# Side-chain swaps in a minibinder for a chemotaxis protein

The starting design was a 63-residue helical minibinder set against a mostly helical face of a chemotaxis protein from Acidobacteriota, possibly a single domain of it.

Target sequence: MCLAFSANAQRRKTTSKRTTRPAAATRTINSAEIKSGADKVSTQIKNLSKFIYNLGGVSRVIEDLDREIAARKASPNAPELNAKIKRDVITSIKNLRAGLVALEIEFRTKPALRNYLFQIQGISDMSGIAEDQATAGRLSESGKTLLLVVEKLSDTLVAMP

Starting binder: SFNSPAWNSVLSSFADMKYQMLRNRGLEDDEDAIQEILSLFDEEDARKLRRKIDAVKAAARAQ

A model of the two together, with the target as the first chain:
Amino acid sequence: MCLAFSANAQRRKTTSKRTTRPAAATRTINSAEIKSGADKVSTQIKNLSKFIYNLGGVSRVIEDLDREIAARKASPNAPELNAKIKRDVITSIKNLRAGLVALEIEFRTKPALRNYLFQIQGISDMSGIAEDQATAGRLSESGKTLLLVVEKLSDTLVAMP
Amino acid sequence: SFNSPAWNSVLSSFADMKYQMLRNRGLEDDEDAIQEILSLFDEEDARKLRRKIDAVKAAARAQ
Repeated sequence: MCLAFSANAQRRKTTSKRTTRPAAATRTINSAEIKSGADKVSTQIKNLSKFIYNLGGVSRVIEDLDREIAARKASPNAPELNAKIKRDVITSIKNLRAGLVALEIEFRTKPALRNYLFQIQGISDMSGIAEDQATAGRLSESGKTLLLVVEKLSDTLVAMP
Repeated sequence: SFNSPAWNSVLSSFADMKYQMLRNRGLEDDEDAIQEILSLFDEEDARKLRRKIDAVKAAARAQ
């Protein structure tokens, strides 16, 4: 007597794909965190790129005004305005640095982002160098250093899925 | 867009300085001279700077 059994094996093969739902949900959550980190990196690239362009324009005008002041051709309040602009540029760089410090910490501390720490680490220190250069009156060098930060951020974004 | 209060202060001081330079040269109404200044900045900051220059000019003429 041979009896054929209708095997649940085919339904189990179909339902075995359904047992991957928890793993798929975990990958979706990690992907959302990685996308959020990539969005923040992209935002910093955009902010820094615009700032670097604008810093170039401001630094040229400051240099021209410094020459006019030295030649006694500038208006009486030009030295005060020039000094205020320089201070506010340095403060702007400090504010940019604060954002970069926070971003590096996020990549160091969040598990989903930690895999990309090698690419992004050092942006805090580099922005500190840019601040020191600006404080010393070297605005062009500061802009070049901030450009190196943009390069590291770009490398980070490329490394992210 | 970059919305730092310190950067906004840079633009305000820059507007004051550039208006003084333009006025000293009789160019405060010269649109080509103003556009040359604005070209130093991205489009968003150029719009902010234009408004600041216009405000400084209006304040000076109200005196």

Every structure and binding outcome here was computed from a model, and none was measured.

The binder's first helix supplied much of the interface. Its W7 lay against target F51 and N54, while its V10, S13, F14 and M17 followed a largely hydrophobic strip containing target V58, V61, L65, I85 and V89. Binder residues 39 to 45, running from the second helix into the third, gathered around target Y53 and N54. Each variant was built on the best design so far, the incumbent, and compared with it.

## The first helix and the flanking loops

The first variant combined S13L and S39W. Binder S13 had rested on target I85, and binder S39 had made a backbone hydrogen bond to target Y53. Predicted engagement waned sharply, and no reliable pose emerged. Either larger side chain might have crowded the interface.

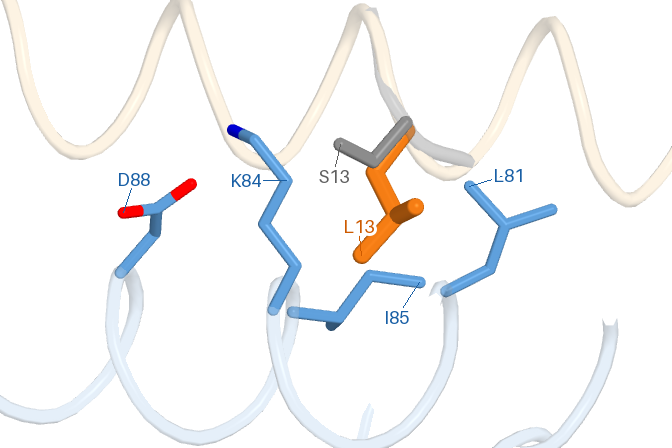
Binder S13L overlaid on the earlier pose near target L81, K84, I85 and D88, with the old side chain gray, the new one orange and target residues blue. These views use one predicted model apiece and draw its polar contacts as dashes; only those that persist from model to model count as bonds in the text.

Next, F2A and S13D replaced a ring lying against target F51 and L96 and the serine beside target I85. With these swaps, the binder was expected to grip far more loosely than the incumbent. It could not be placed with confidence, perhaps because aspartate is costly to bury beside a hydrophobic residue.

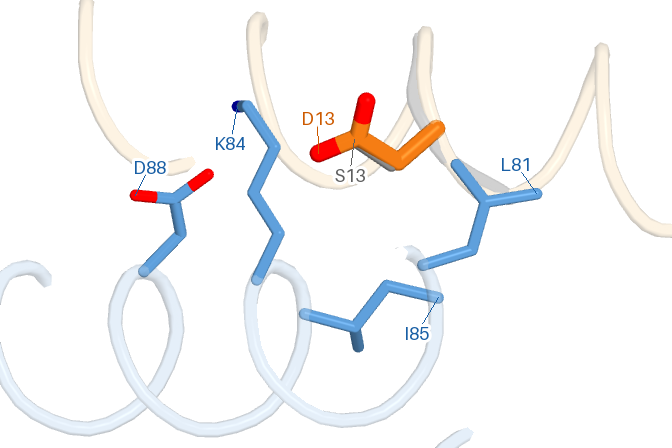
Binder S13D overlaid on the earlier pose near target L81, K84, I85 and D88.

K18I and F41Y changed the binder's contact with target V61 and its loop ring against target N54 and V58. The model suggested much lower affinity and offered no dependable pose. Tyrosine's extra hydroxyl may have lacked room or a partner, although the pairing left the cause open.

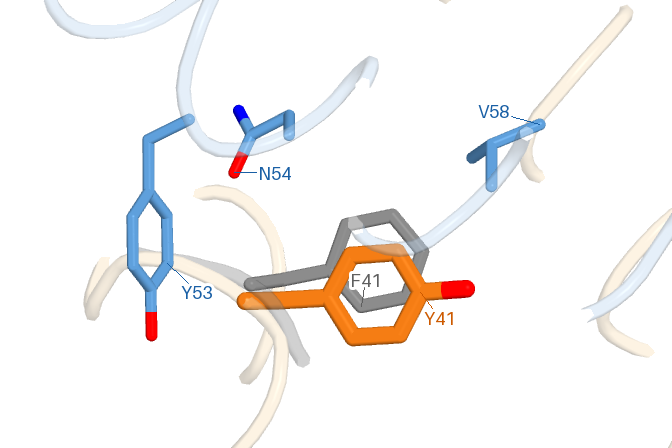
Binder F41Y overlaid on the earlier pose near target Y53, N54 and V58.

F2M replaced the ring on target F51 and L96, while E44I replaced a glutamate that only grazed target K50. The predicted call was weaker binding. The binder adopted a different pose, with its M2 brushing target D39 and T43 and its I44 holding no lasting contact. Neither hydrophobic replacement appeared to find a useful seat.

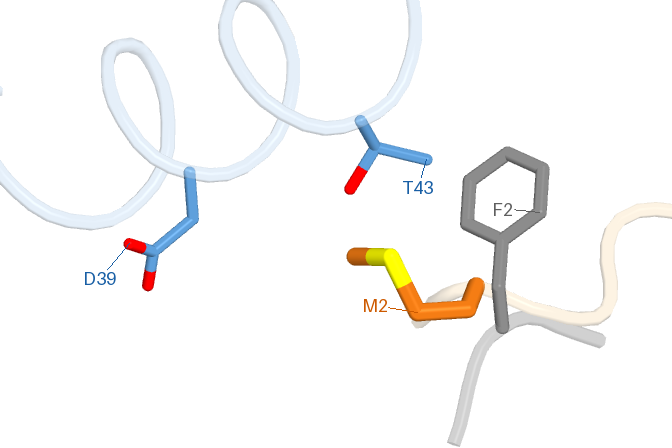
Binder F2M near target D39 and T43, with the old binder overlaid on the new pose.

V10L and L40W enlarged a valine lying against target D88 and V89 and a leucine covering target G57. Modelled engagement fell steeply, leaving no trustworthy pose. One reading was that the valine's site had little room for a longer side chain.

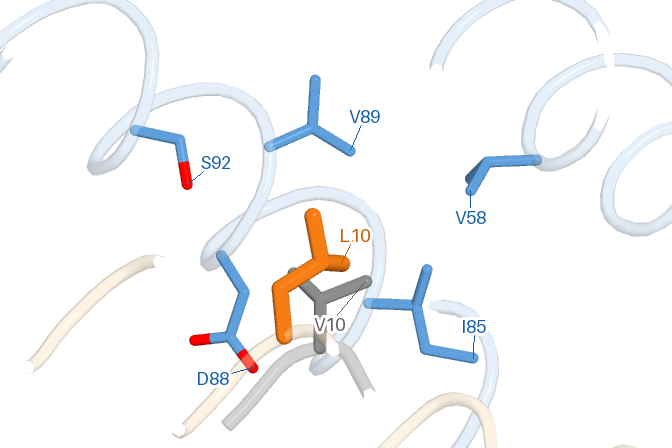
Binder V10L among target V58, I85, D88, V89 and S92.

W7Y came with S13Y. The tryptophan had touched target F51 and N54 and shared a backbone hydrogen bond with target S92; the serine had met target I85. The predicted grip was far looser than the incumbent's, and the pose was unresolved. Lost ring surface at binder position 7 and excess bulk at 13 were both plausible causes.

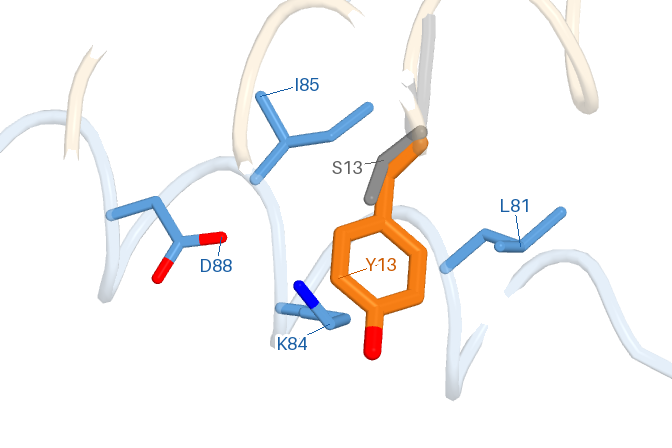
Binder S13Y overlaid on the earlier pose near target L81, K84, I85 and D88.

F2A with S13N again altered the contacts with target F51, L96 and I85. The model put affinity far lower and found no convincing placement, so the starting design remained the incumbent. Every replacement for binder S13 had been larger, suggesting a tight site, but none had been tested alone.

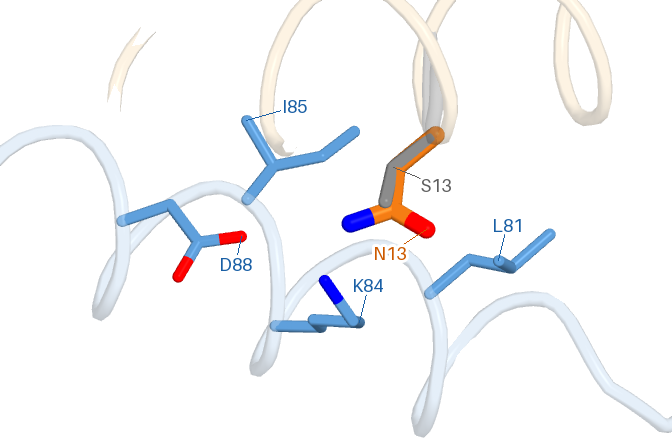
Binder S13N overlaid on the earlier pose near target L81, K84, I85 and D88.

## The hydrophobic strip and the target loop beyond it

F14L shortened a binder side chain that had lain across target V58 and V61. The predicted call was much stronger binding, and this variant became the incumbent. Binder L14 kept the contact with target V61, binder D16 reached target L81, and binder M21 met target D64 and L65, although binder S4 lost its hydrogen bond to target N95. Removing the rigid ring probably let the later turns of the helix settle closer.

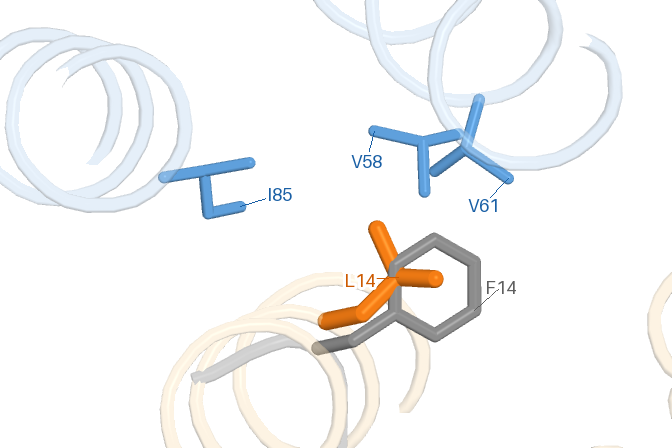
Binder F14L beside target V58, V61 and I85.

L14G and F41M removed the leucine on target V61 and replaced the ring spanning target N54, G57 and V58. Computed engagement waned drastically, with no reliable pose. Glycine offers no side chain for packing and tends to destabilize helices, while methionine lacks a flat face, so either swap could have been responsible.

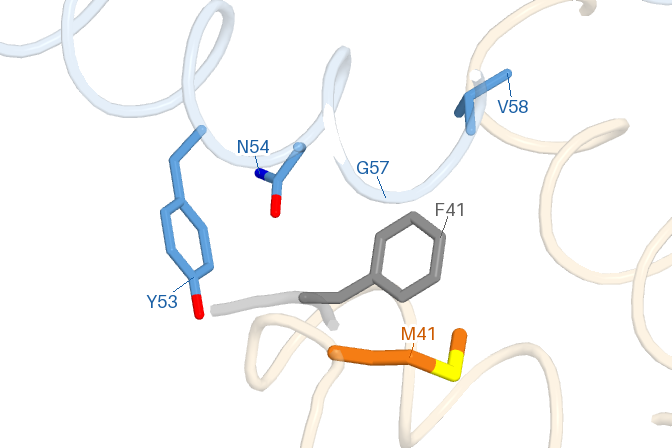
Binder F41M overlaid on the earlier pose near target Y53, N54, G57 and V58.

N24A replaced an asparagine, late in the binder's first helix, that hydrogen-bonded to S75 in a target loop. Once it was made, the binder was expected to hold far more loosely. The pose changed, and binder A24 merely skimmed target L81. This single swap suggested that the hydrogen bond helped keep the helix in register.

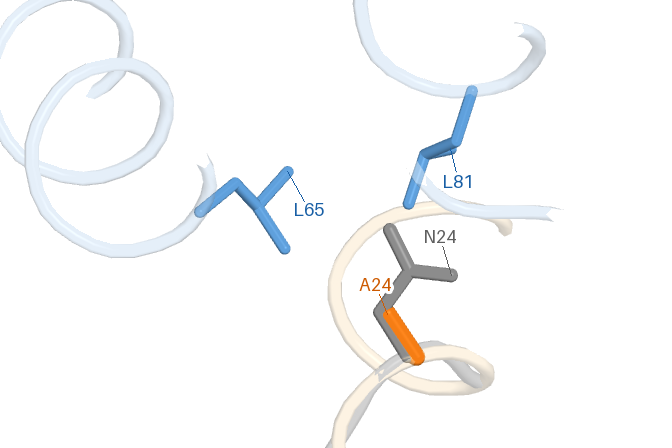
Binder N24A near target L65 and L81, with the old binder overlaid on the new pose.

D16I and K18V exchanged two charged binder residues: an aspartate against target L81 and a lysine that no longer had a steady partner. The model suggested higher affinity, and both swaps were carried forward. Binder I16 lay on target L81, and binder V18 lightly touched target V61. Binder L14 and Q20 gained contacts with target I85 and S75 respectively, and binder R25 formed a salt bridge with target E68, while binder L40 left target G57. Nonpolar side chains likely suited this strip better, though neither swap could take sole credit.

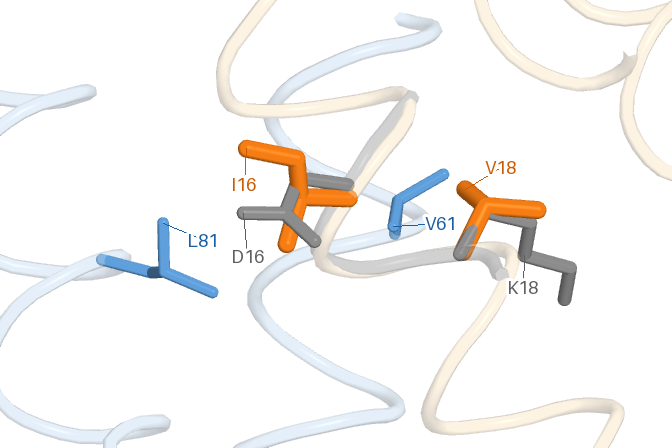
Binder D16I and K18V beside target V61 and L81.

## Between the rim and the centre

L40R put a positive charge in the binder's second helix, where leucine had leaned on target R60. The predicted call was no real difference, and the incumbent stayed. The arginine formed a salt bridge with target D64 and a hydrogen bond to the backbone of target R60, which also paired with binder E36. Repulsion between the two arginines, and the lost bond from binder S39 to target Y53, may have cancelled those gains.

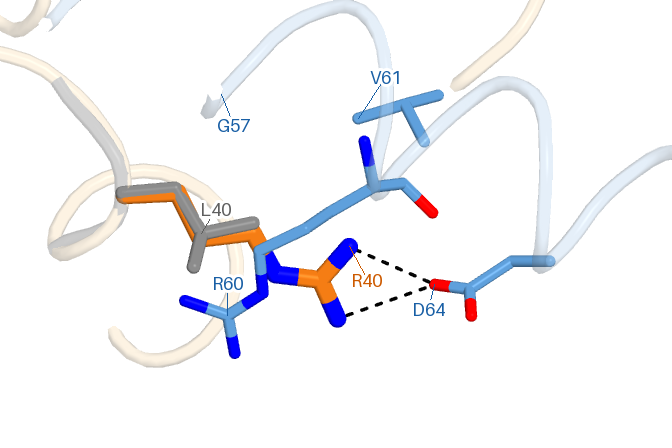
Binder L40R beside target G57, R60, V61 and D64.

F2D and I16R put charges in place of the ring on target N47, F51 and L96 and the isoleucine on target L81. Predicted engagement persisted essentially unchanged, and neither swap was kept. Binder D2 had no stable contact, while binder R16 still lay on target L81, presumably through its aliphatic stem. The ring therefore seemed dispensable in this background.

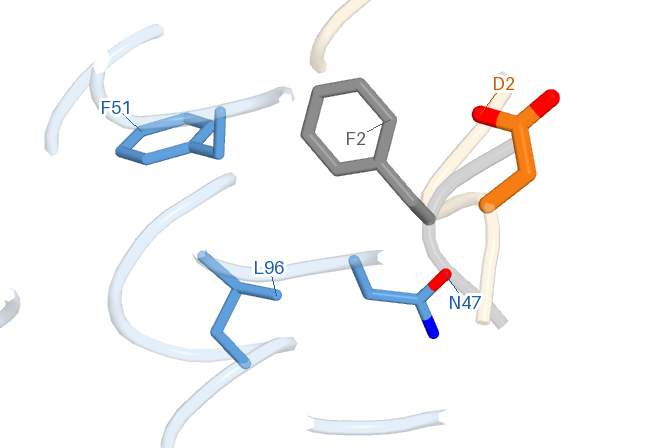
Binder F2D with target N47, F51 and L96.

L14T placed a smaller, partly polar residue where leucine had touched target V61 and I85. The binder was expected to grip about as tightly as the incumbent, which was retained. Threonine kept the contact with target V61, joined there by binder M17 and V18, and binder V10 reached target V58. Its neighbours apparently made up for the missing bulk.

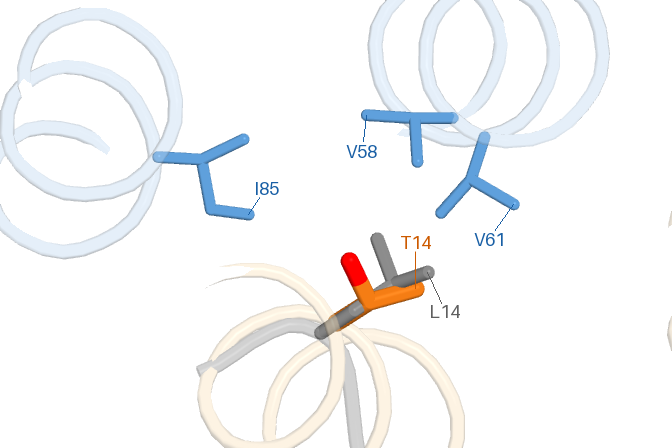
Binder L14T beside target V58, V61 and I85.

W7L and V10R replaced the tryptophan spread over target F51, N54 and V58 and the valine against target D88 and V89. The model indicated far lower affinity, with no credible pose. Leucine probably covered too little surface, or arginine was too long for its site despite the nearby acid.

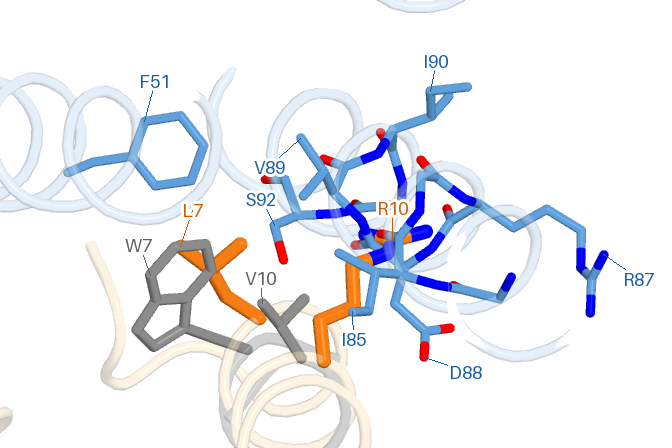
Binder W7L and V10R overlaid on the earlier pose near target F51, I85, D88, V89 and S92.

M17A trimmed a methionine touching target L65, L81, N82 and I85, while D45Q replaced a third-helix aspartate hydrogen-bonded to target N54. The predicted call was stronger binding, and the variant became the incumbent. Binder A17 only brushed target L65 and L81, and binder Q45 rested on target N54 without the hydrogen bond. Binder S1 gained a backbone hydrogen bond to target N47, and binder F2 and V10 reached target K50 and V58 respectively, while the salt bridge to target E68 disappeared. The local contacts did not explain the gain; a small resettling of the helix was one possibility.

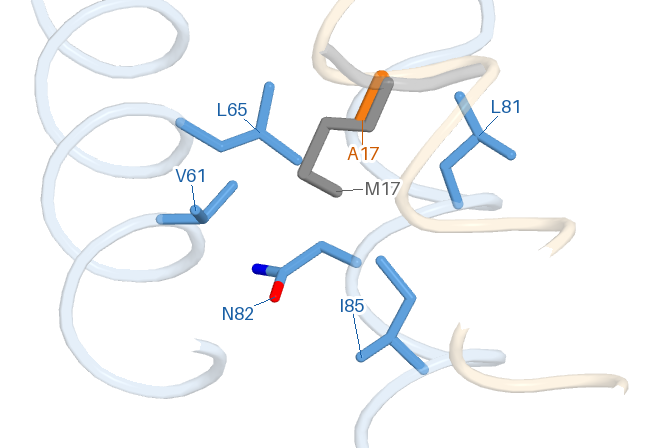
Binder M17A among target V61, L65, L81, N82 and I85.

I16K and L40Y changed the binder residues resting on target L81 and R60. Modelled engagement held about level, so the incumbent stood. Binder K16 still touched target L81, and binder Y40 covered target G57, R60 and V61. The salt bridge to target E68 returned and binder F41 reached target V61, but binder S39 lost its bond to target Y53. Both swapped positions seemed to accept varied side chains with enough nonpolar surface.

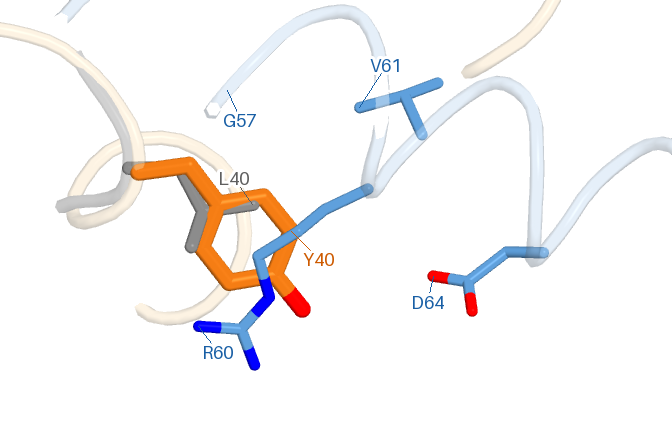
Binder L40Y beside target G57, R60, V61 and D64.

## The interface as a whole

The best design carried F14L, D16I, M17A, K18V and D45Q, and was predicted to bind far better than the start, in a confidently modelled pose.

Final binder: SFNSPAWNSVLSSLAIAVYQMLRNRGLEDDEDAIQEILSLFDEEQARKLRRKIDAVKAAARAQ

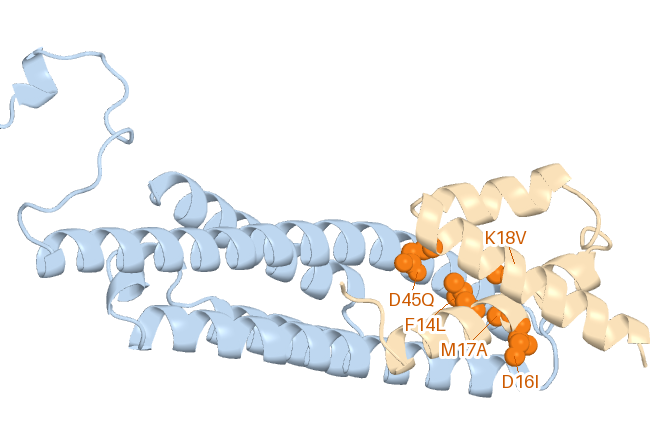
The final complex, with the target pale blue, the binder pale orange and side chains that differ from the start as orange spheres.

The predictions favored modestly sized side chains along the target's hydrophobic strip. The clearest case was binder position 14, where leucine far outdid phenylalanine and threonine later matched leucine. Binder I16 with V18, and A17 with Q45, were favored as pairs. Binder positions 16 and 40 tolerated long basic residues, but added salt bridges did not guarantee a gain.

The models also favored keeping binder N24 for its hydrogen bond to target S75. On the less direct evidence of paired swaps, they favored the binder's aromatic W7 and F41 around target N54 and V58, its compact V10 against target V89, and its small S13 against target I85. The changes to avoid were added bulk at binder positions 10 and 13, phenylalanine or glycine at 14, replacement of the rings at 7 and 41, and loss of the polar contact at 24.